The target is a restriction endonuclease from Deinococcus.

Target sequence: MQLNDQLVTEYKSESQRARIMTEYWVGSHIACPRCQGTLTPLSNNARGADFSCANCTQRFQLKSYRGKSKSKLIGAEYRTTLKTHLSEDAPDLLVLRFQRDLTVNEVIHYRKDDICEHHILPRKPLGPNARRAGWQGCMLDLSSIPGTMIFPLIH

Starting binder sequence: MSADDEDDFAPFENLDDFIDFVLESQMLVSLEEAEEAMDAIEAGKPDEELLAIQRRFYRAFRAQ

The predicted pose of the binder on its target:
């Protein structure tokens, strides 16, 4: 089952293409892993969530990547990432892995209750010569978070 | 064959543009390549070392 590359012919960035294709694919093929309801796309102002379930209202953040399985993902700004994942309305996480031929290999669901502060690892802040001096990235450590494969279903 | 056929790499004008590129493109490269780029950025490596890191990251991005 593949991503639809017809959605992105006008885009030049491969990362933007991948984000658009994977978001549309999830909205089209993945039922809410908590309640089987429909996942509805959220606007860019949705505080780190990409979908909400129309039935149970659970919010979901989509992260996608191409290639071999990863145990960690590079995240964005550390304090914002913490606030998103440790808040009362924290999203669950969906992680989609795909290939260069656009084949979707797997989607793994991580429940917000299983994501803790120690899974969000701070990186070294940028030094004083950067425009964003003091900006601090993070790593999301998936290796110790319990995950459930929701695609494909094993026969 | 000439250097013109290698790739279309051009150095980023500033570090923030490279950071944004790494953050958006890390999904298309290995974890090791993304970490190497971020480690170099965070260490404040000299411009010459950062140029080599940018080129390597860009090649990994295109090769994946």

All structures and binding effects described here are inferred by computation, not observed in experiments.

The first trial changes the binder's glutamate 24 to proline and leucine 31 to methionine. Engagement with the target likely fades sharply relative to the starting design, which remains the reference. Glu24 hydrogen-bonds through its backbone to the target's Ser15, and Leu31 rests against the target's Lys70 and Lys72. The variant cannot be placed reliably. Proline may disrupt the first helix, but the two substitutions are not separated.

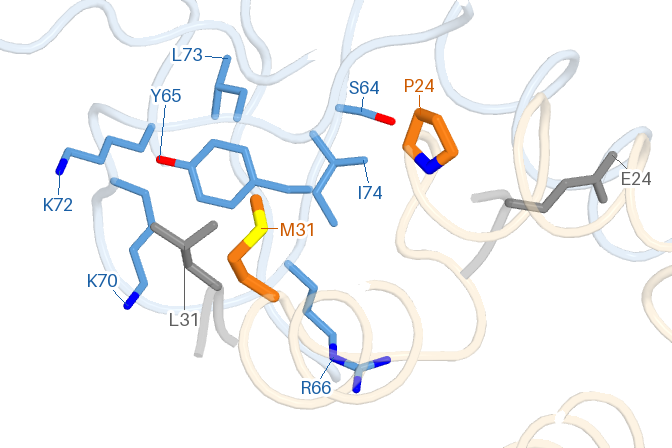
Positions 24 (proline) and 31 (methionine) near the target's Lys70 and Lys72, with old side chains gray, new ones orange and target residues blue. The close-ups each come from a single predicted structure, whose polar contacts are dashed; some don't hold up in repeat predictions, and the text doesn't count them.

Next, aspartate 7 becomes arginine. Of the two designs, the reference is predicted to be the far better binder. Asp7 lies in a loop with no lasting target contact, so the contacts do not explain why the variant's placement becomes uncertain.

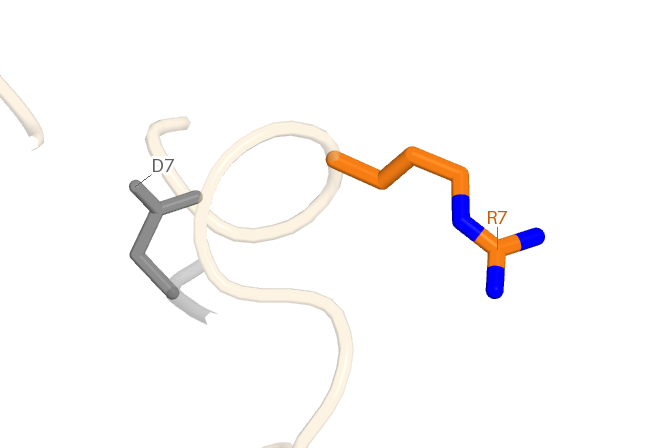
Aspartate 7 to arginine, overlaid on the reference pose, with no target residue nearby.

If glutamine 26 is changed to asparagine, binding is expected to weaken greatly. Gln26 lies against the target's Ile74 and hydrogen-bonds to its backbone, while its own backbone bonds to the target's Lys70. No clear binding position emerges with asparagine, whose shape or poor fit to helices may be responsible.

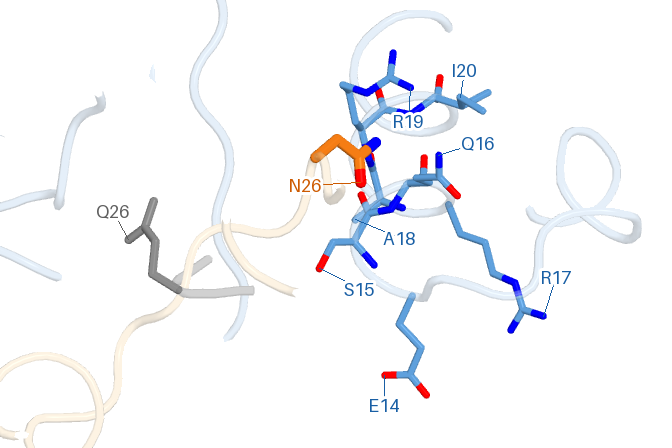
Glutamine 26 to asparagine, overlaid on the reference pose, near target residues Glu14 to Ile20.

With glutamate 42 changed to arginine, engagement likely falls steeply. Glu42, in the second helix, touches the target's Arg123 and Lys124 and forms a salt bridge with Arg123. Arginine removes the complementary charge and probably adds repulsion, and the variant has no dependable pose.

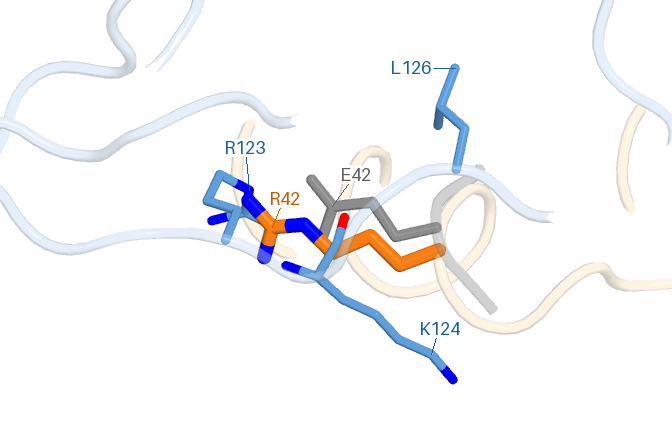
Glutamate 42 to arginine, overlaid on the reference pose, beside the target's Arg123 and Lys124.

The next trial pairs methionine 27 to leucine with leucine 28 to threonine. The predicted better binder is the reference, by a wide margin. Met27 nestles against the target's Ala18, Ser64 and Tyr65, and Leu28 against the target's Glu14 and Arg66. The variant's position is unresolved; different branching at either site could spoil this fit.

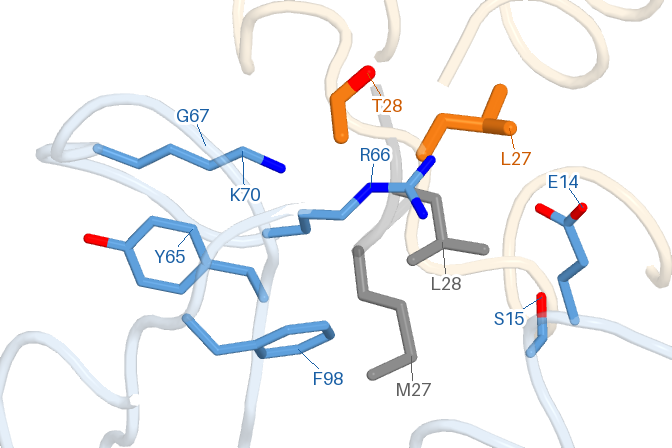
Methionine 27 to leucine and leucine 28 to threonine, overlaid on the reference pose, near the target's Glu14, Tyr65 and Arg66.

If asparagine 14 to aspartate and aspartate 20 to phenylalanine are introduced, modelled binding weakens greatly. Asn14 only grazes the target's Arg131, whereas Asp20 forms a salt bridge with the target's Arg132. Losing that bridge could explain the uncertain pose, though neither substitution is tested alone.

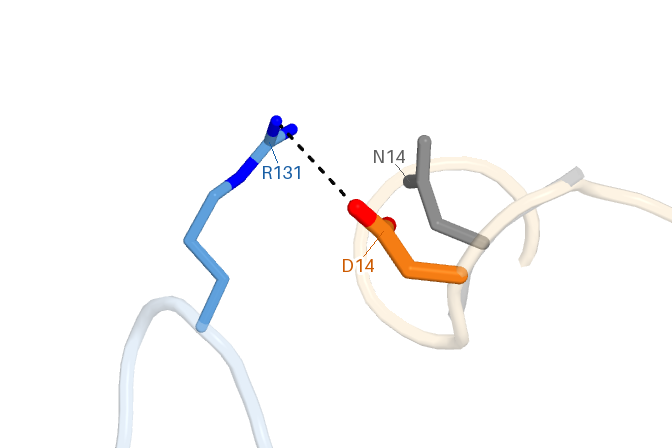
Asparagine 14 to aspartate, near the target's Arg131.

With aspartate 5 changed to serine and isoleucine 19 to valine, engagement likely intensifies, and this variant becomes the reference. Position 5 has no stable target contact before or after. Val19 keeps isoleucine's contact with the target's Trp135 and also meets the target's Leu126. The binder's Asp16 gains contact with the target's Ala130 and hydrogen bonds to the backbone of the target's Arg131 and Arg132. That loop may be seated more closely, but neither substitution can be credited alone.

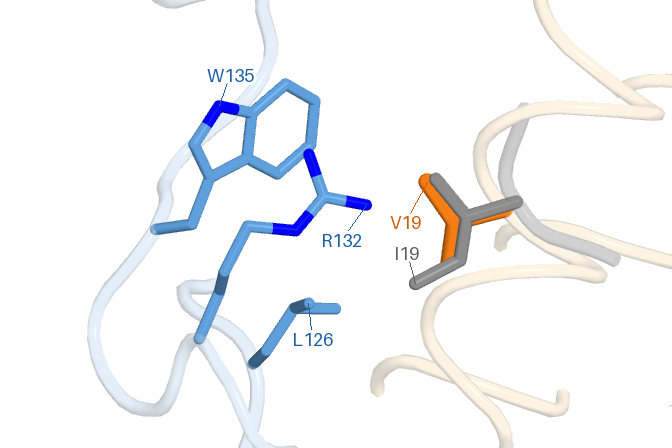
Isoleucine 19 to valine, among the target's Leu126, Arg132 and Trp135.

Aspartate 16 to tyrosine comes next, together with glutamine 64 to leucine. The reference is expected to bind far better. Tyrosine cannot reproduce Asp16's salt bridge with the target's Arg132 and may crowd the loop, while Gln64 bonds to the target's Arg100 only through its backbone. Position 16 is thus the likelier, though unproven, reason the variant finds no settled pose.

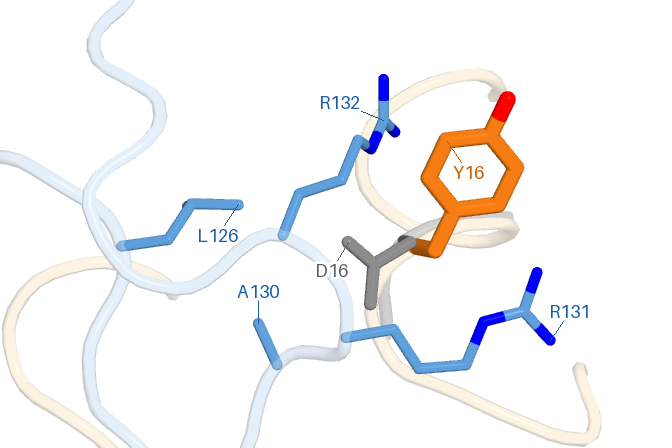
Aspartate 16 to tyrosine, overlaid on the reference pose, beside the target's Ala130, Arg131 and Arg132.

If valine 19 is changed to leucine, binding is predicted to improve, and the variant becomes the reference, retaining Ser5. Leu19 still touches the target's Trp135 but no longer the target's Leu126. Elsewhere, the binder's Met38 gains contact with the target's Arg123, and its Glu24 loses a hydrogen bond to the target's Ser13. These mixed changes offer no clear explanation, although leucine generally suits a helix better than valine.

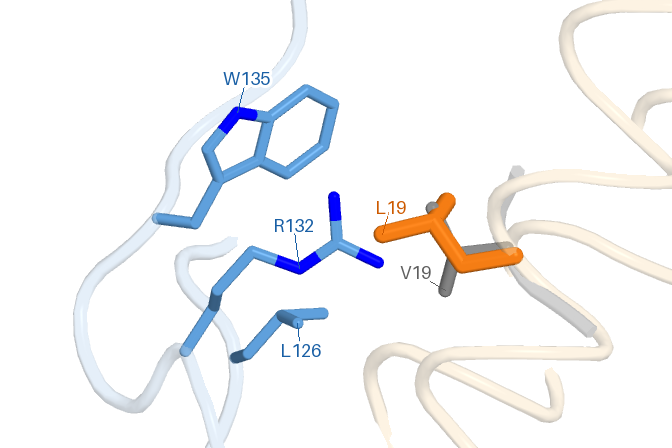
Valine 19 to leucine, among the target's Leu126, Arg132 and Trp135.

With lysine 45 changed to alanine, engagement likely drops sharply. Neither residue holds a steady target contact from this loop, yet the binder shifts. Its Asp16 loses contact with the target's Ala130 and hydrogen bonds with the target's Arg131 and Arg132. New contacts, including a salt bridge from the binder's Glu24 to the target's Arg19, apparently do not compensate.

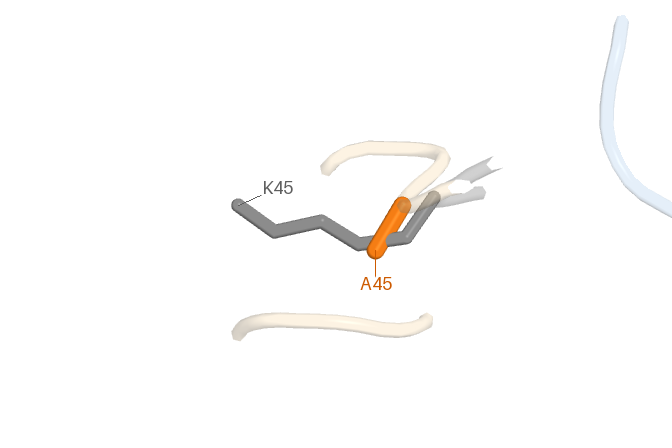
Lysine 45 to alanine, with the old binder overlaid on the new pose and no target residue nearby.

Another trial combines alanine 43 to aspartate with glutamine 64 to asparagine. Neither design is predicted to be the better binder, so the reference stands. Asp43 forms a salt bridge with the target's Lys124, which alanine only brushes, and the backbone hydrogen bond at position 64 moves from the target's Arg100 to its Arg66. An added salt bridge need not bring a net gain.

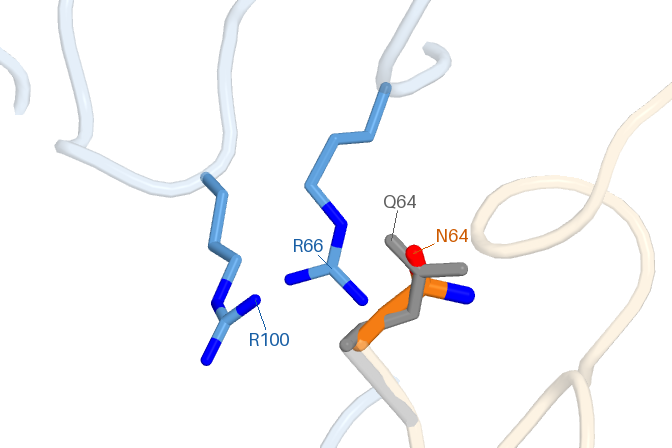
Glutamine 64 to asparagine, near the target's Arg66 and Arg100.

If glutamate 42 is changed to tryptophan, binding is expected to weaken greatly. The indole ring cannot replace the salt bridge to the target's Arg123, and the pose becomes unreliable. Since a neutral residue fares poorly here, as arginine does, the negative charge itself probably matters.

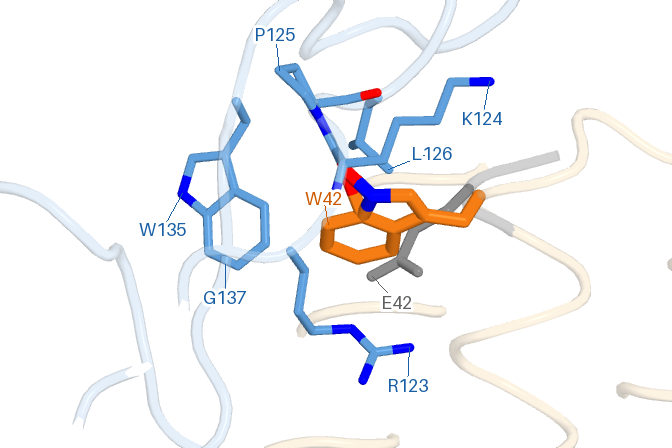
Glutamate 42 to tryptophan, near the target's Arg123, Lys124 and Trp135.

With glutamine 26 changed to serine and glutamine 64 to asparagine, engagement likely remains steady, and the reference is kept. Ser26 loses the hydrogen bond to the target's Ile74 but still touches that residue and keeps its backbone bond to the target's Lys70. The binder's Ala34 also meets the target's Ile74, and Asn64's backbone bonds to the target's Arg66 and Arg100. Shortness alone therefore seems not to explain asparagine's result at position 26.

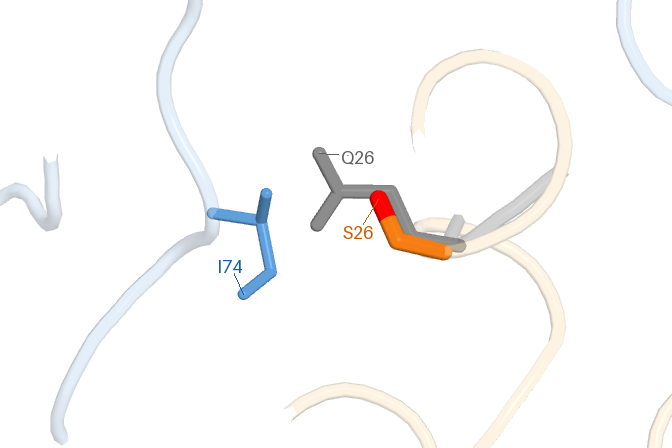
Glutamine 26 to serine, beside the target's Ile74.

Glutamate 42 to tryptophan returns, now with alanine 43 to lysine. The reference is the far better binder in the prediction, and the variant cannot be placed with confidence. Lysine adds positive charge near the target's Lys124, but tryptophan alone already causes a large predicted loss.

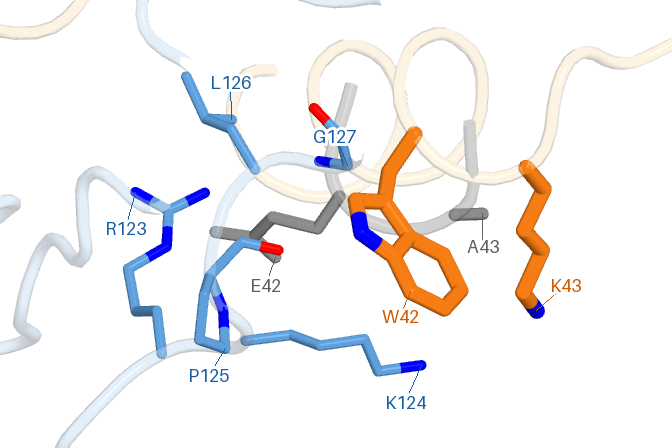
Glutamate 42 to tryptophan and alanine 43 to lysine, beside the target's Arg123 and Lys124.

If leucine 28 is changed to glutamine, modelled binding weakens greatly. Leu28 fits against the target's Glu14, Ser15 and Arg66, whereas the variant has no well-defined pose. This spot appears to favor a nonpolar side chain despite its charged neighbors, which also fits the earlier trial containing threonine.

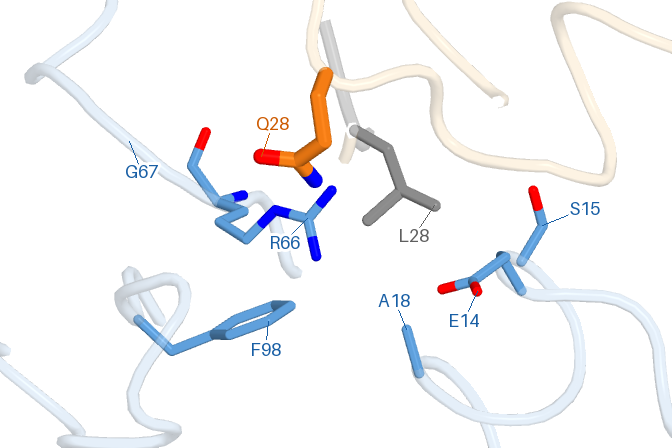
Leucine 28 to glutamine, overlaid on the reference pose, near the target's Glu14, Ser15 and Arg66.

With glutamine 26 and methionine 27 both changed to serine, engagement likely holds steady, leaving the reference in place. Ser26 behaves as before. Ser27 gives up the target's Ala18 and Ser64 but keeps contact with its Tyr65 and a backbone-to-backbone hydrogen bond with its Arg66. The main chain may matter more here than methionine's bulk.

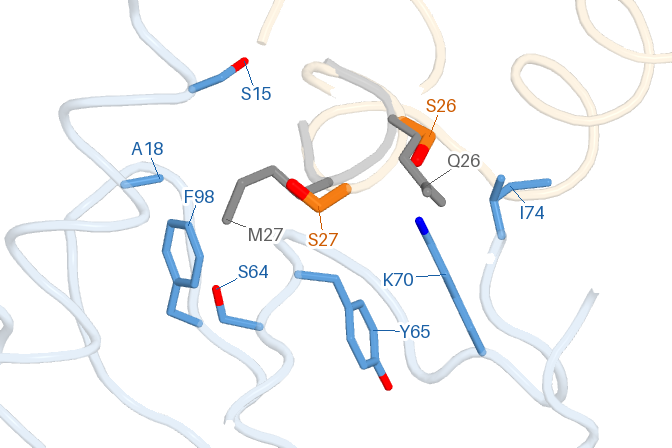
Glutamine 26 and methionine 27 to serine, near the target's Tyr65, Lys70 and Ile74.

Glutamate 35 to lysine is tried with alanine 63 to glutamate. The reference is predicted to bind far better. Glu35 lies against the target's Met139, and Ala63's backbone bonds to the target's Arg100. The variant's placement is uncertain; lysine near the target's Arg123 may be unfavorable, but either substitution could be responsible.

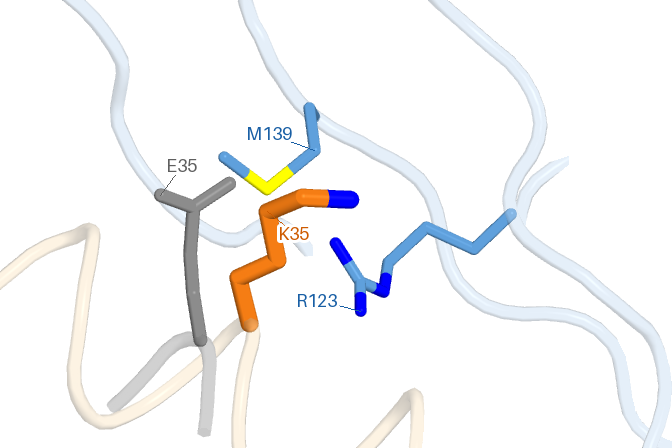
Glutamate 35 to lysine, overlaid on the reference pose, near the target's Arg123 and Met139.

If phenylalanine 57 to tyrosine and glutamine 64 to asparagine are introduced, binding is expected to stay about the same, so neither is kept. Position 57 has no persistent target contact with either ring. Asn64's backbone bonds to the target's Arg66 as well as its Arg100. The binder's Glu24 regains its hydrogen bond to the target's Ser13, while Gln26 loses its bond to the target's Ile74, plausibly an even exchange.

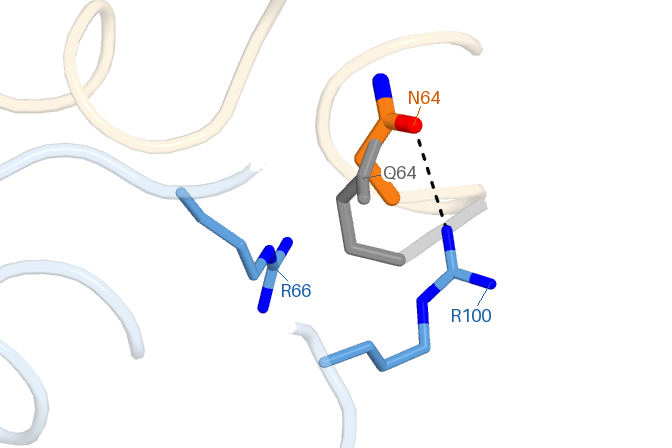
Glutamine 64 to asparagine, beside the target's Arg66 and Arg100.

The best design overall carries aspartate 5 to serine and isoleucine 19 to leucine, and is predicted to bind far better than the starting design.

Final binder sequence: MSADSEDDFAPFENLDDFLDFVLESQMLVSLEEAEEAMDAIEAGKPDEELLAIQRRFYRAFRAQ

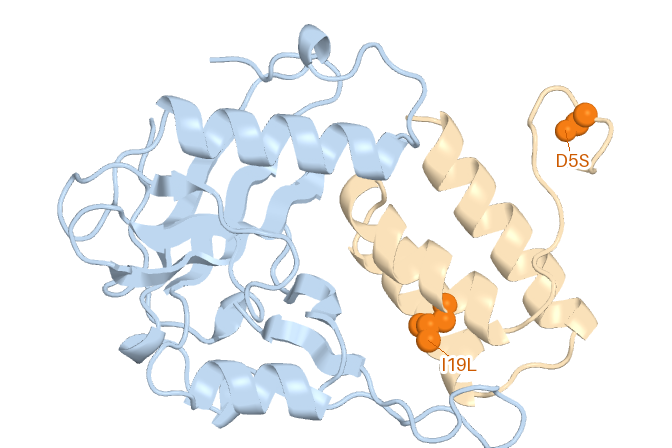
The final complex, with the target pale blue, the binder pale orange and side chains that differ from the start as orange spheres.

The predictions favor acidic binder residues facing the target's basic loops: Asp16, Asp17 and Asp20 toward Arg131 and Arg132, and Asp39 and Glu42 toward Arg123. The evidence is most direct for Glu42. They also favor nonpolar side chains, with Leu19 and Leu23 against the target's Trp135 and Leu28 against its Glu14, Ser15 and Arg66. Binder positions 26 and 27 supply backbone hydrogen bonds to the target's Lys70 and Arg66, and both tolerate serine in the combinations tried.

The predictions argue against arginine or tryptophan at binder position 42, glutamine at 28 and asparagine at 26. Less certainly, they disfavor proline at 24 and aromatic residues at 16 or 20. They also favor keeping the binder's Asp7 and Lys45, although neither steadily touches the target.